User: The target is a TPR repeat-containing protein from Geobacteraceae: MNRSEIQQRKGTAGKVGESDAEELYRQGTEALQARNFALAFRLLRGALDRKRSPEHLSQFALALAHYTGNDRAGVALCQEAIRSEPRNPNHFLRLGTIYLVAGRKKEAVRIFNLGLRVGRHAGITRILQALGQRDKPVLPFLARTNPLNKYLGKMRNNFFKKDR

The starting binder is a nanobody: QVQLVESGGGLVQAGGSLRLSCGASGTDISNMIMGWYRQASGKQRELVASINDDGDTFYADSVKGRFTISRDNAKNTVYLQMNSLKPEDTAVYYCKARRYFGWLAYNYWGQGTQVTVSS

Co-folded model of the target and the binder:
């Protein structure tokens, strides 16, 4: 092994590490949007291990809560991200979403509203609108046609609800 | 309605093993995320292990390598095999189930079973 190969390994490792973190973060975010929580968790953990930024941390917290069911850990990590970047509404979207999945709607709404106070956020606005539109998710809902009703179960994966 | 009932807890010496079971009724667990949590006296409840509907597992660092979560969907039951038990594993162990319904989730808890590991 010569000097060129050694130097190449050192330099590449450093640059690849930071570039990989941002790429892993982007891919993990796409996996979350597709509701592939296992993939999202692995990719976002990889991003966080390489670069522990607040943006990476709160997104990882969301994937952790979805994938493992550990909502308490997800909340704690989002709170850490908020302490580091209190004016980034993305952290509030992610924290509020964890509260929703945990069945804590009042906390979720409060967090979403706090997020809108620190900045504009279309995703938070859409969720708050959807929450204002749902008043009977279990009852007649199950008979309602529209929301498509029925098909709410795997809304992203199409198979989640098994009614295809 | 959905009920989760834990069993298999008890007193065991350090280094020993126990197998916890969580039997579900009122629902089919095959599409649920199942988990085991524990709460030691004076502590907050913490995740020990989870298993999703695809069979992927997650373990807390404190139990990795010693505990194994598994599911038997045909028996509607989730297990926690606990080996190499330590006094620090002493806690009430709870089963948890989560079912997604769209972007909503329903969460269910068992009543818990005591595990005591003596020196």

Where do they meet?

Expert: The site is mostly helical, including target Phe37, Phe41, His66, Tyr67, Thr68, Asp71 and Val101, with Arg35 and Gly69 in loops. The nanobody approaches through CDR2, CDR3 and its framework, with Lys96 and Arg98 forming salt bridges to target Asp71. Numbering is sequential along each chain, rather than by an antibody scheme. All structures and binding effects here are computed estimates that experiments would have to confirm.

User: Rate the first step, Y100L: is it predicted to help, hurt or be neutral?

Expert: It is predicted to help, giving a new lead. In CDR3, Tyr100 hydrogen-bonds to target His66 and rests against His66 and Val101. Leucine gives up that bond and settles against Phe37 and His66, suggesting that nonpolar fit matters more here. The pose also shifts, moving binder Trp103 toward target Leu32, Phe37 and Leu62.

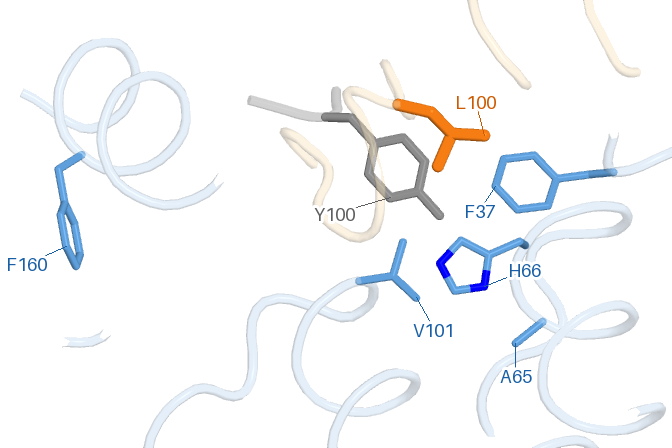
Y100L near target Phe37, His66 and Val101, with the old side chain gray, the new one orange and target residues blue. These views use one predicted model apiece and draw its polar contacts as dashes; the text counts only contacts that most of the models share.

User: True or false: compared with the current lead, I33L changes predicted binding very little.

Expert: False; predicted binding improves greatly, and the replacement is kept. CDR1's Ile33 only grazes target His66, Tyr67 and Thr68, and leucine merely adds a light touch on Gly69. Elsewhere, binder Leu47 and Ser50 gain packing against target Thr68, and the Gly102 backbone bonds to target Arg35, although Trp103 leaves Leu32 and Phe37. Leucine's different branching may let the surrounding interface seat better.

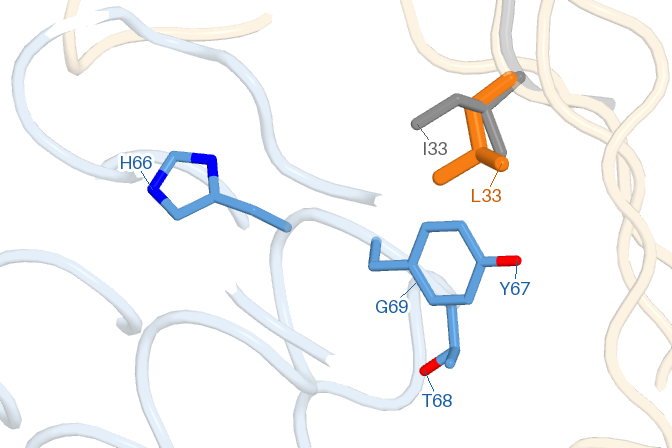
I33L beside target His66, Tyr67, Thr68 and Gly69.

User: Does R98Y/F101W/G102D bring stronger predicted binding than the current lead?

Expert: No, it weakens sharply, and no reliable pose emerges. In the lead's CDR3, Arg98 pairs with target Asp71 and bonds to the Ala65 backbone, Phe101 brushes Met155, and Gly102 bonds to Arg35. Tyrosine cannot form the salt bridge, a plausible cause, but none of these replacements is isolated.

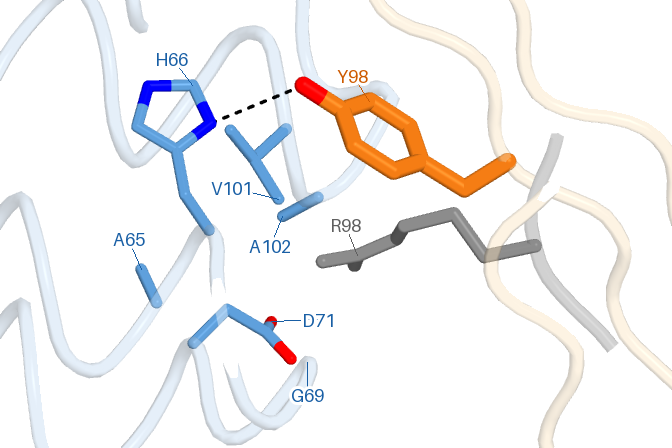
R98Y with target Ala65, Asp71 and Val101.

User: Classify predicted binding after F58Y as increased, decreased or unchanged.

Expert: Essentially unchanged, so Phe58 stays. Either ring at this CDR2 position lies against target Phe41 and Thr68, and the added hydroxyl finds no hydrogen-bond partner on the target.

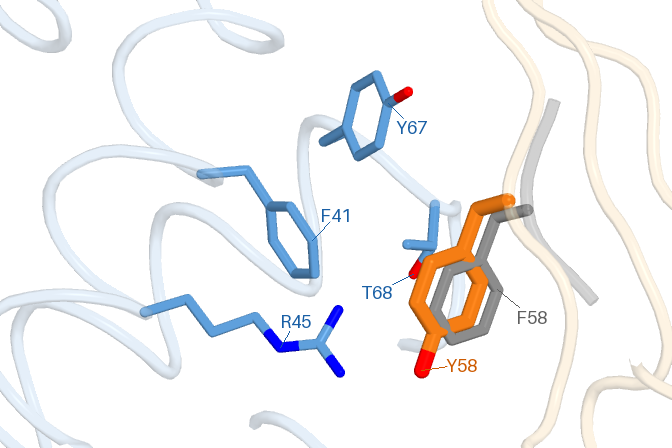
F58Y against target Phe41 and Thr68.

User: Should L33D help, hurt or be neutral?

Expert: It is predicted to hurt badly, leaving the binder without a dependable placement. Leu33 sits lightly against the target stretch from His66 to Gly69. Aspartate would probably have to shed water there without a compensating positive charge.

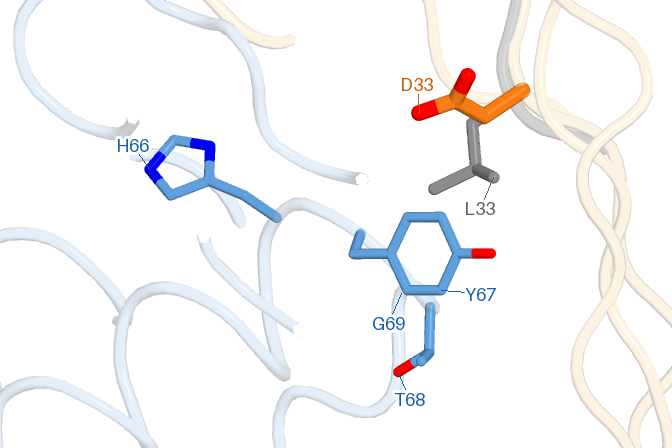
L33D, overlaid on the earlier pose, near target His66 through Gly69.

User: True or false: L33M/L100T/F101W leaves predicted binding about where it is.

Expert: False; it deteriorates. Met33 presses more firmly than leucine on target Thr68 and Gly69. Thr100 trades packing with Phe37 and Val101 for a hydrogen bond to Arg35, while Trp101 finds no lasting partner. The pose shifts, and binder Phe58 leaves target Phe41. Lost nonpolar contact may outweigh the new bonds, though the replacements cannot be separated.

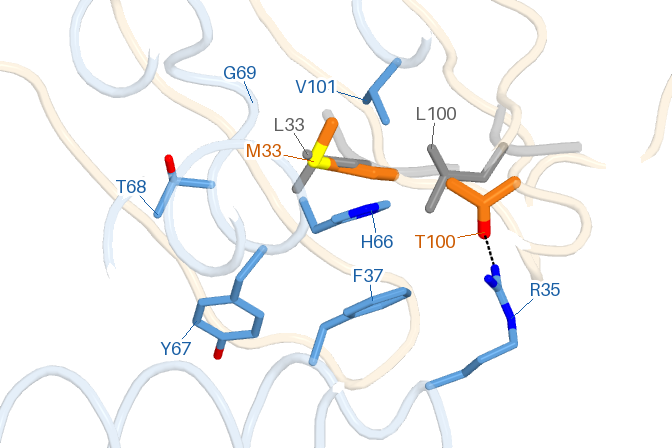
L33M and L100T with target Arg35, Phe37, Thr68, Gly69 and Val101.

User: Is A105Y expected to strengthen binding?

Expert: No, predicted binding weakens greatly. CDR3's Ala105 rests on target Val101. Tyrosine keeps that contact and adds packing and a hydrogen bond with His66, while binder Leu104 loses target Leu100. The contacts alone hardly explain the drop; the ring may crowd the loop.

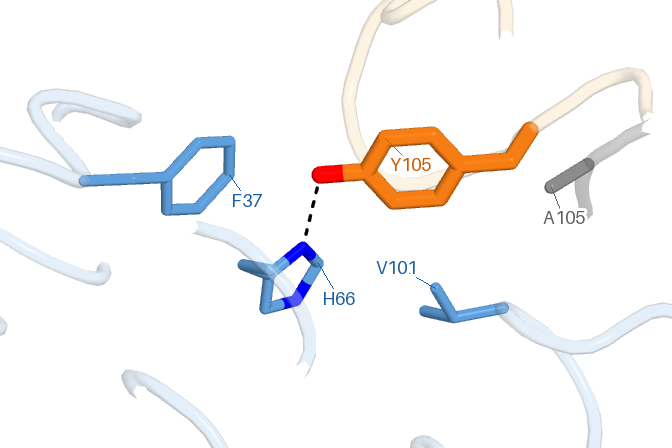
A105Y near target Phe37, His66 and Val101.

User: With L33Q/G102Y/A105M, is predicted binding increased, decreased or unchanged?

Expert: Greatly decreased. Gln33 bonds to the backbone of target Tyr67, Tyr102 leans on Arg35 in place of glycine's backbone bond, and Met105 reaches beyond Val101 to Tyr151 and Asn158. In the shifted pose, binder Leu47 and Ser50 lose packing with target Thr68, and Phe58 with Phe41. Any of the replacements could contribute.

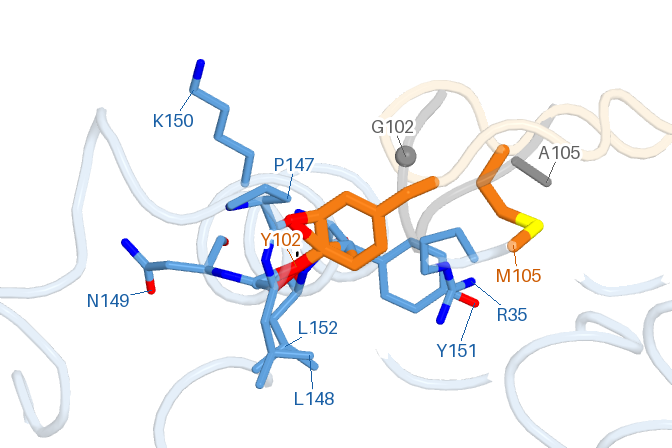
G102Y and A105M near target Arg35 and Tyr151, with the old binder overlaid on the new pose.

User: Rate G102S alone: helpful, harmful or neutral?

Expert: Harmful, by prediction. Serine keeps the backbone bond to target Arg35 and adds no contact, while binder Ser50 loses packing with target Thr68. Glycine may allow a CDR3 backbone shape that serine adopts less easily.

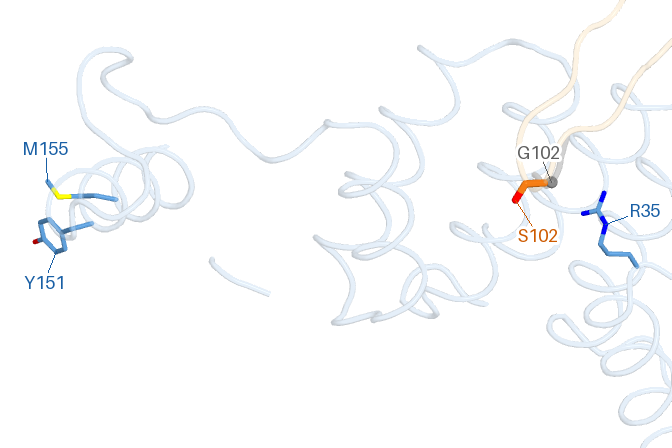
G102S with target Arg35, Tyr151 and Met155.

User: True or false: L100N makes little difference to predicted binding.

Expert: False; it deteriorates sharply. Binder Leu100 nestles against target Phe37 and Val101, whereas asparagine only skims them and Arg35. Since the side chains are similar in size, this suggests that the patch needs a nonpolar partner.

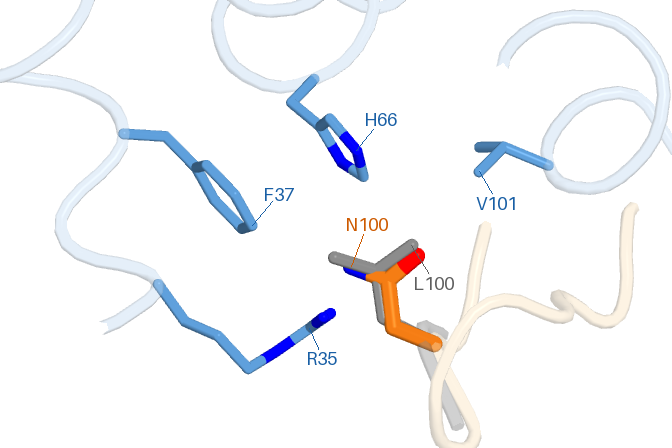
L100N beside target Arg35, Phe37 and Val101.

User: Does A105L give stronger predicted binding?

Expert: No, much weaker. Leucine touches target Val101 as alanine does, but the pose shifts, separating binder Leu104 from target Leu100 and loosening Ser50 against Thr68. With tyrosine also faring poorly, limited room is a likelier explanation than polarity.

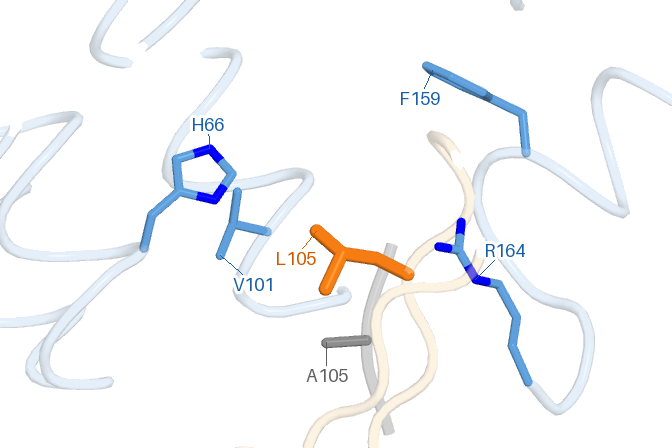
A105L near target His66, Val101 and Phe159.

User: How would you classify the effect of S50F/T57K/L100F?

Expert: Predicted binding is greatly decreased. In CDR2, Phe50 covers target Thr68 and Gly69 but lacks serine's hydrogen bond to the Thr68 backbone, and Lys57 loses threonine's slight touch on Tyr67. Phe100 keeps target Phe37 and exchanges Val101 for His66. The lost bond and added bulk are both possible causes.

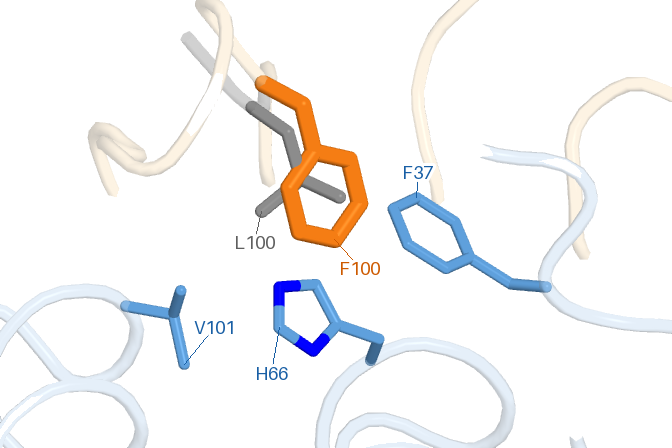
L100F with target Phe37, His66 and Val101, the old binder overlaid on the new pose.

User: Is N52W/D56W/L100R predicted to help, hurt or be neutral?

Expert: To hurt, by a wide margin. Both CDR2 tryptophans lie against target Tyr67 and hydrogen-bond to it, where Asn52 only brushes it and Asp56 simply rests on it. Arg100 keeps target Phe37 but loses Val101 and brings its positive charge close to Arg35. Repulsion could contribute, though it is not isolated.

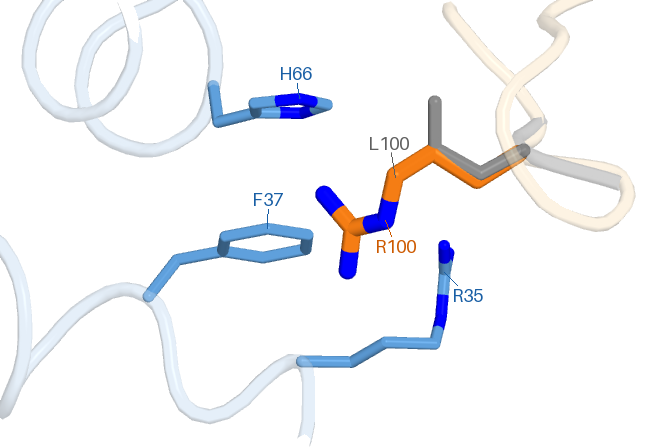
L100R near target Arg35 and Phe37, the old binder overlaid on the new pose.

User: True or false: F58I changes predicted binding very little.

Expert: True, and the current lead stays. Isoleucine keeps target Thr68 and swaps Phe41 for Tyr67 as the pose shifts, so an aromatic ring seems optional. Binder Ser50 also loses packing with Thr68, so that loss alone probably does not explain the earlier declines.

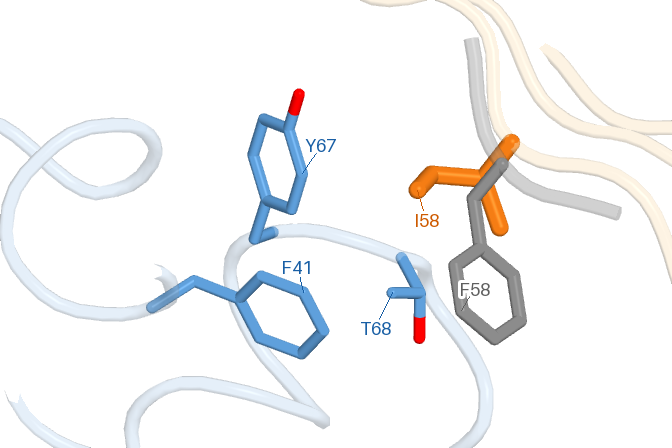
F58I among target Phe41, Tyr67 and Thr68.

User: Does S50G bring about stronger predicted binding?

Expert: No, it falls steeply, and the complex has no trustworthy arrangement. Glycine removes the side chain that hydrogen-bonds to the backbone of target Thr68, and it may also make CDR2 more flexible. Phenylalanine lacks that bond too, which is consistent with the hydroxyl mattering.

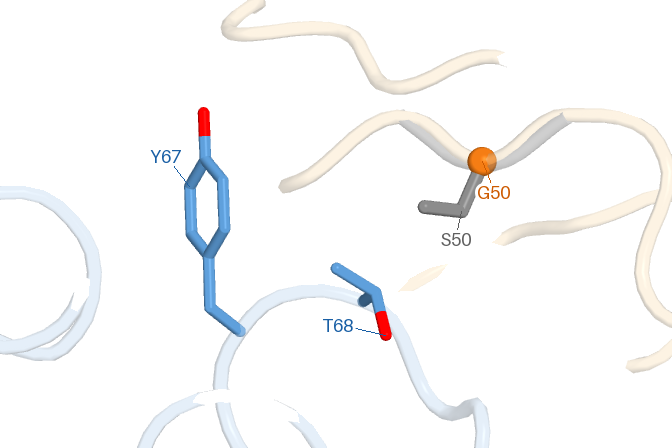
S50G, overlaid on the earlier pose, beside target Tyr67 and Thr68.

User: Classify L104A: increased, decreased or unchanged?

Expert: Predicted binding is about unchanged, so leucine stays. CDR3's Leu104 lies against target Leu100 and Phe159, while alanine just grazes Leu100 and Val101. That packing appears dispensable, so its loss is unlikely to explain the results at position 105.

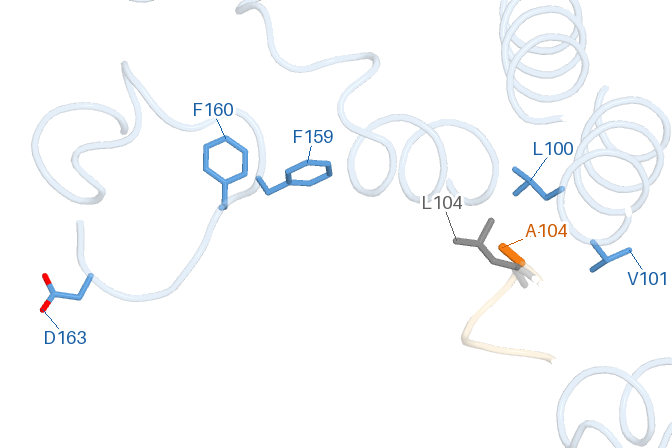
L104A near target Leu100, Val101 and Phe159.

User: Rate F101Y: does it help, hurt or neither?

Expert: It is predicted to be neutral and is not kept. Phe101 only brushes target Met155, whereas tyrosine settles on Phe159, as does binder Tyr106. Extra contact with the target's C-terminal region seems to offer little.

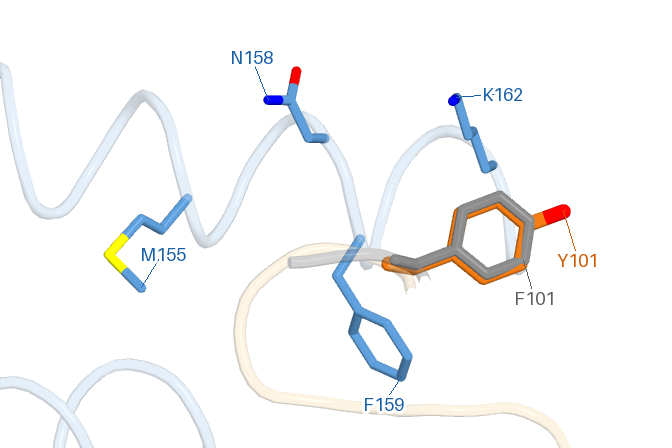
F101Y with target Met155 and Phe159.

User: True or false: D28S/W103I/Y106D has little effect on predicted binding.

Expert: False; predicted binding improves, and this becomes the current lead. Trp103 spreads across target Leu100, Ala130, Tyr151, Leu152 and Met155, while the smaller isoleucine sits on Leu100 and Leu131. Neither residue at CDR1 position 28 holds the target, and Asp106 loses tyrosine's faint contact with Lys162. Binder Thr57 gains a backbone bond to target Tyr67. Isoleucine may suit the leucine patch, but the credit belongs to the replacements together.

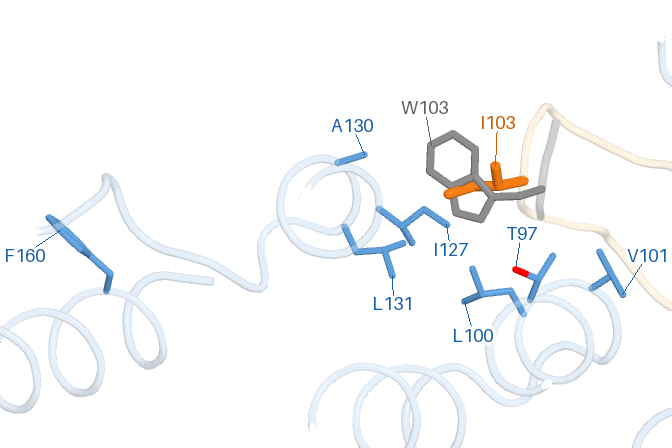
W103I near target Leu100, Ala130 and Leu131.

User: Which design is best overall?

Expert: The one carrying D28S/I33L/Y100L/W103I/Y106D, which has a confidently modelled interface and is predicted to bind far better than the start.

Its sequence is: QVQLVESGGGLVQAGGSLRLSCGASGTSISNMLMGWYRQASGKQRELVASINDDGDTFYADSVKGRFTISRDNAKNTVYLQMNSLKPEDTAVYYCKARRLFGILADNYWGQGTQVTVSS

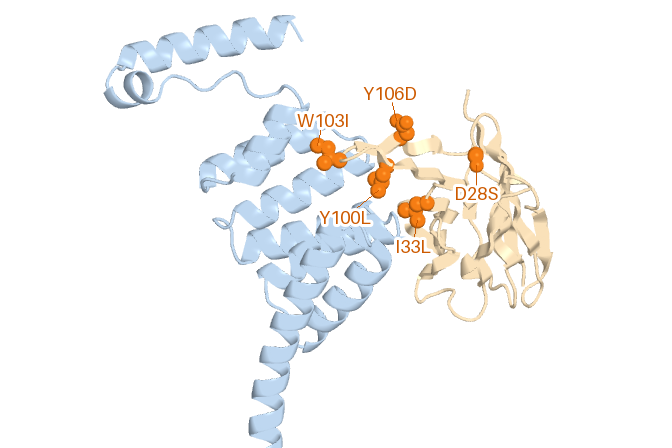
The final complex, with the target pale blue, the binder pale orange and the replaced side chains as orange spheres.

User: What does this target want from a binder?

Expert: The predictions favor nonpolar side chains of moderate size: Leu100 against target Phe37, His66 and Val101, and Leu33 beside Tyr67. Ile103 on target Leu100 and Leu131 fits that pattern, though it is never assessed alone. They also favor small residues, with Ser50 bonding to the Thr68 backbone, Gly102 beside Arg35 and Ala105 on Val101.

Binder Lys96 and Arg98 keep their salt bridges to target Asp71, while framework Tyr37, Gln44 and Leu47 hold target Gly69, Arg72 and Asn70, respectively; their individual contributions are untested. Binder positions 58, 101 and 104 tolerate the single replacements tried.

The predictions argue against a negative charge at 33, a polar side chain at 100, bulk at 105, removing the serine at 50 or replacing the glycine at 102, even when a replacement adds contacts.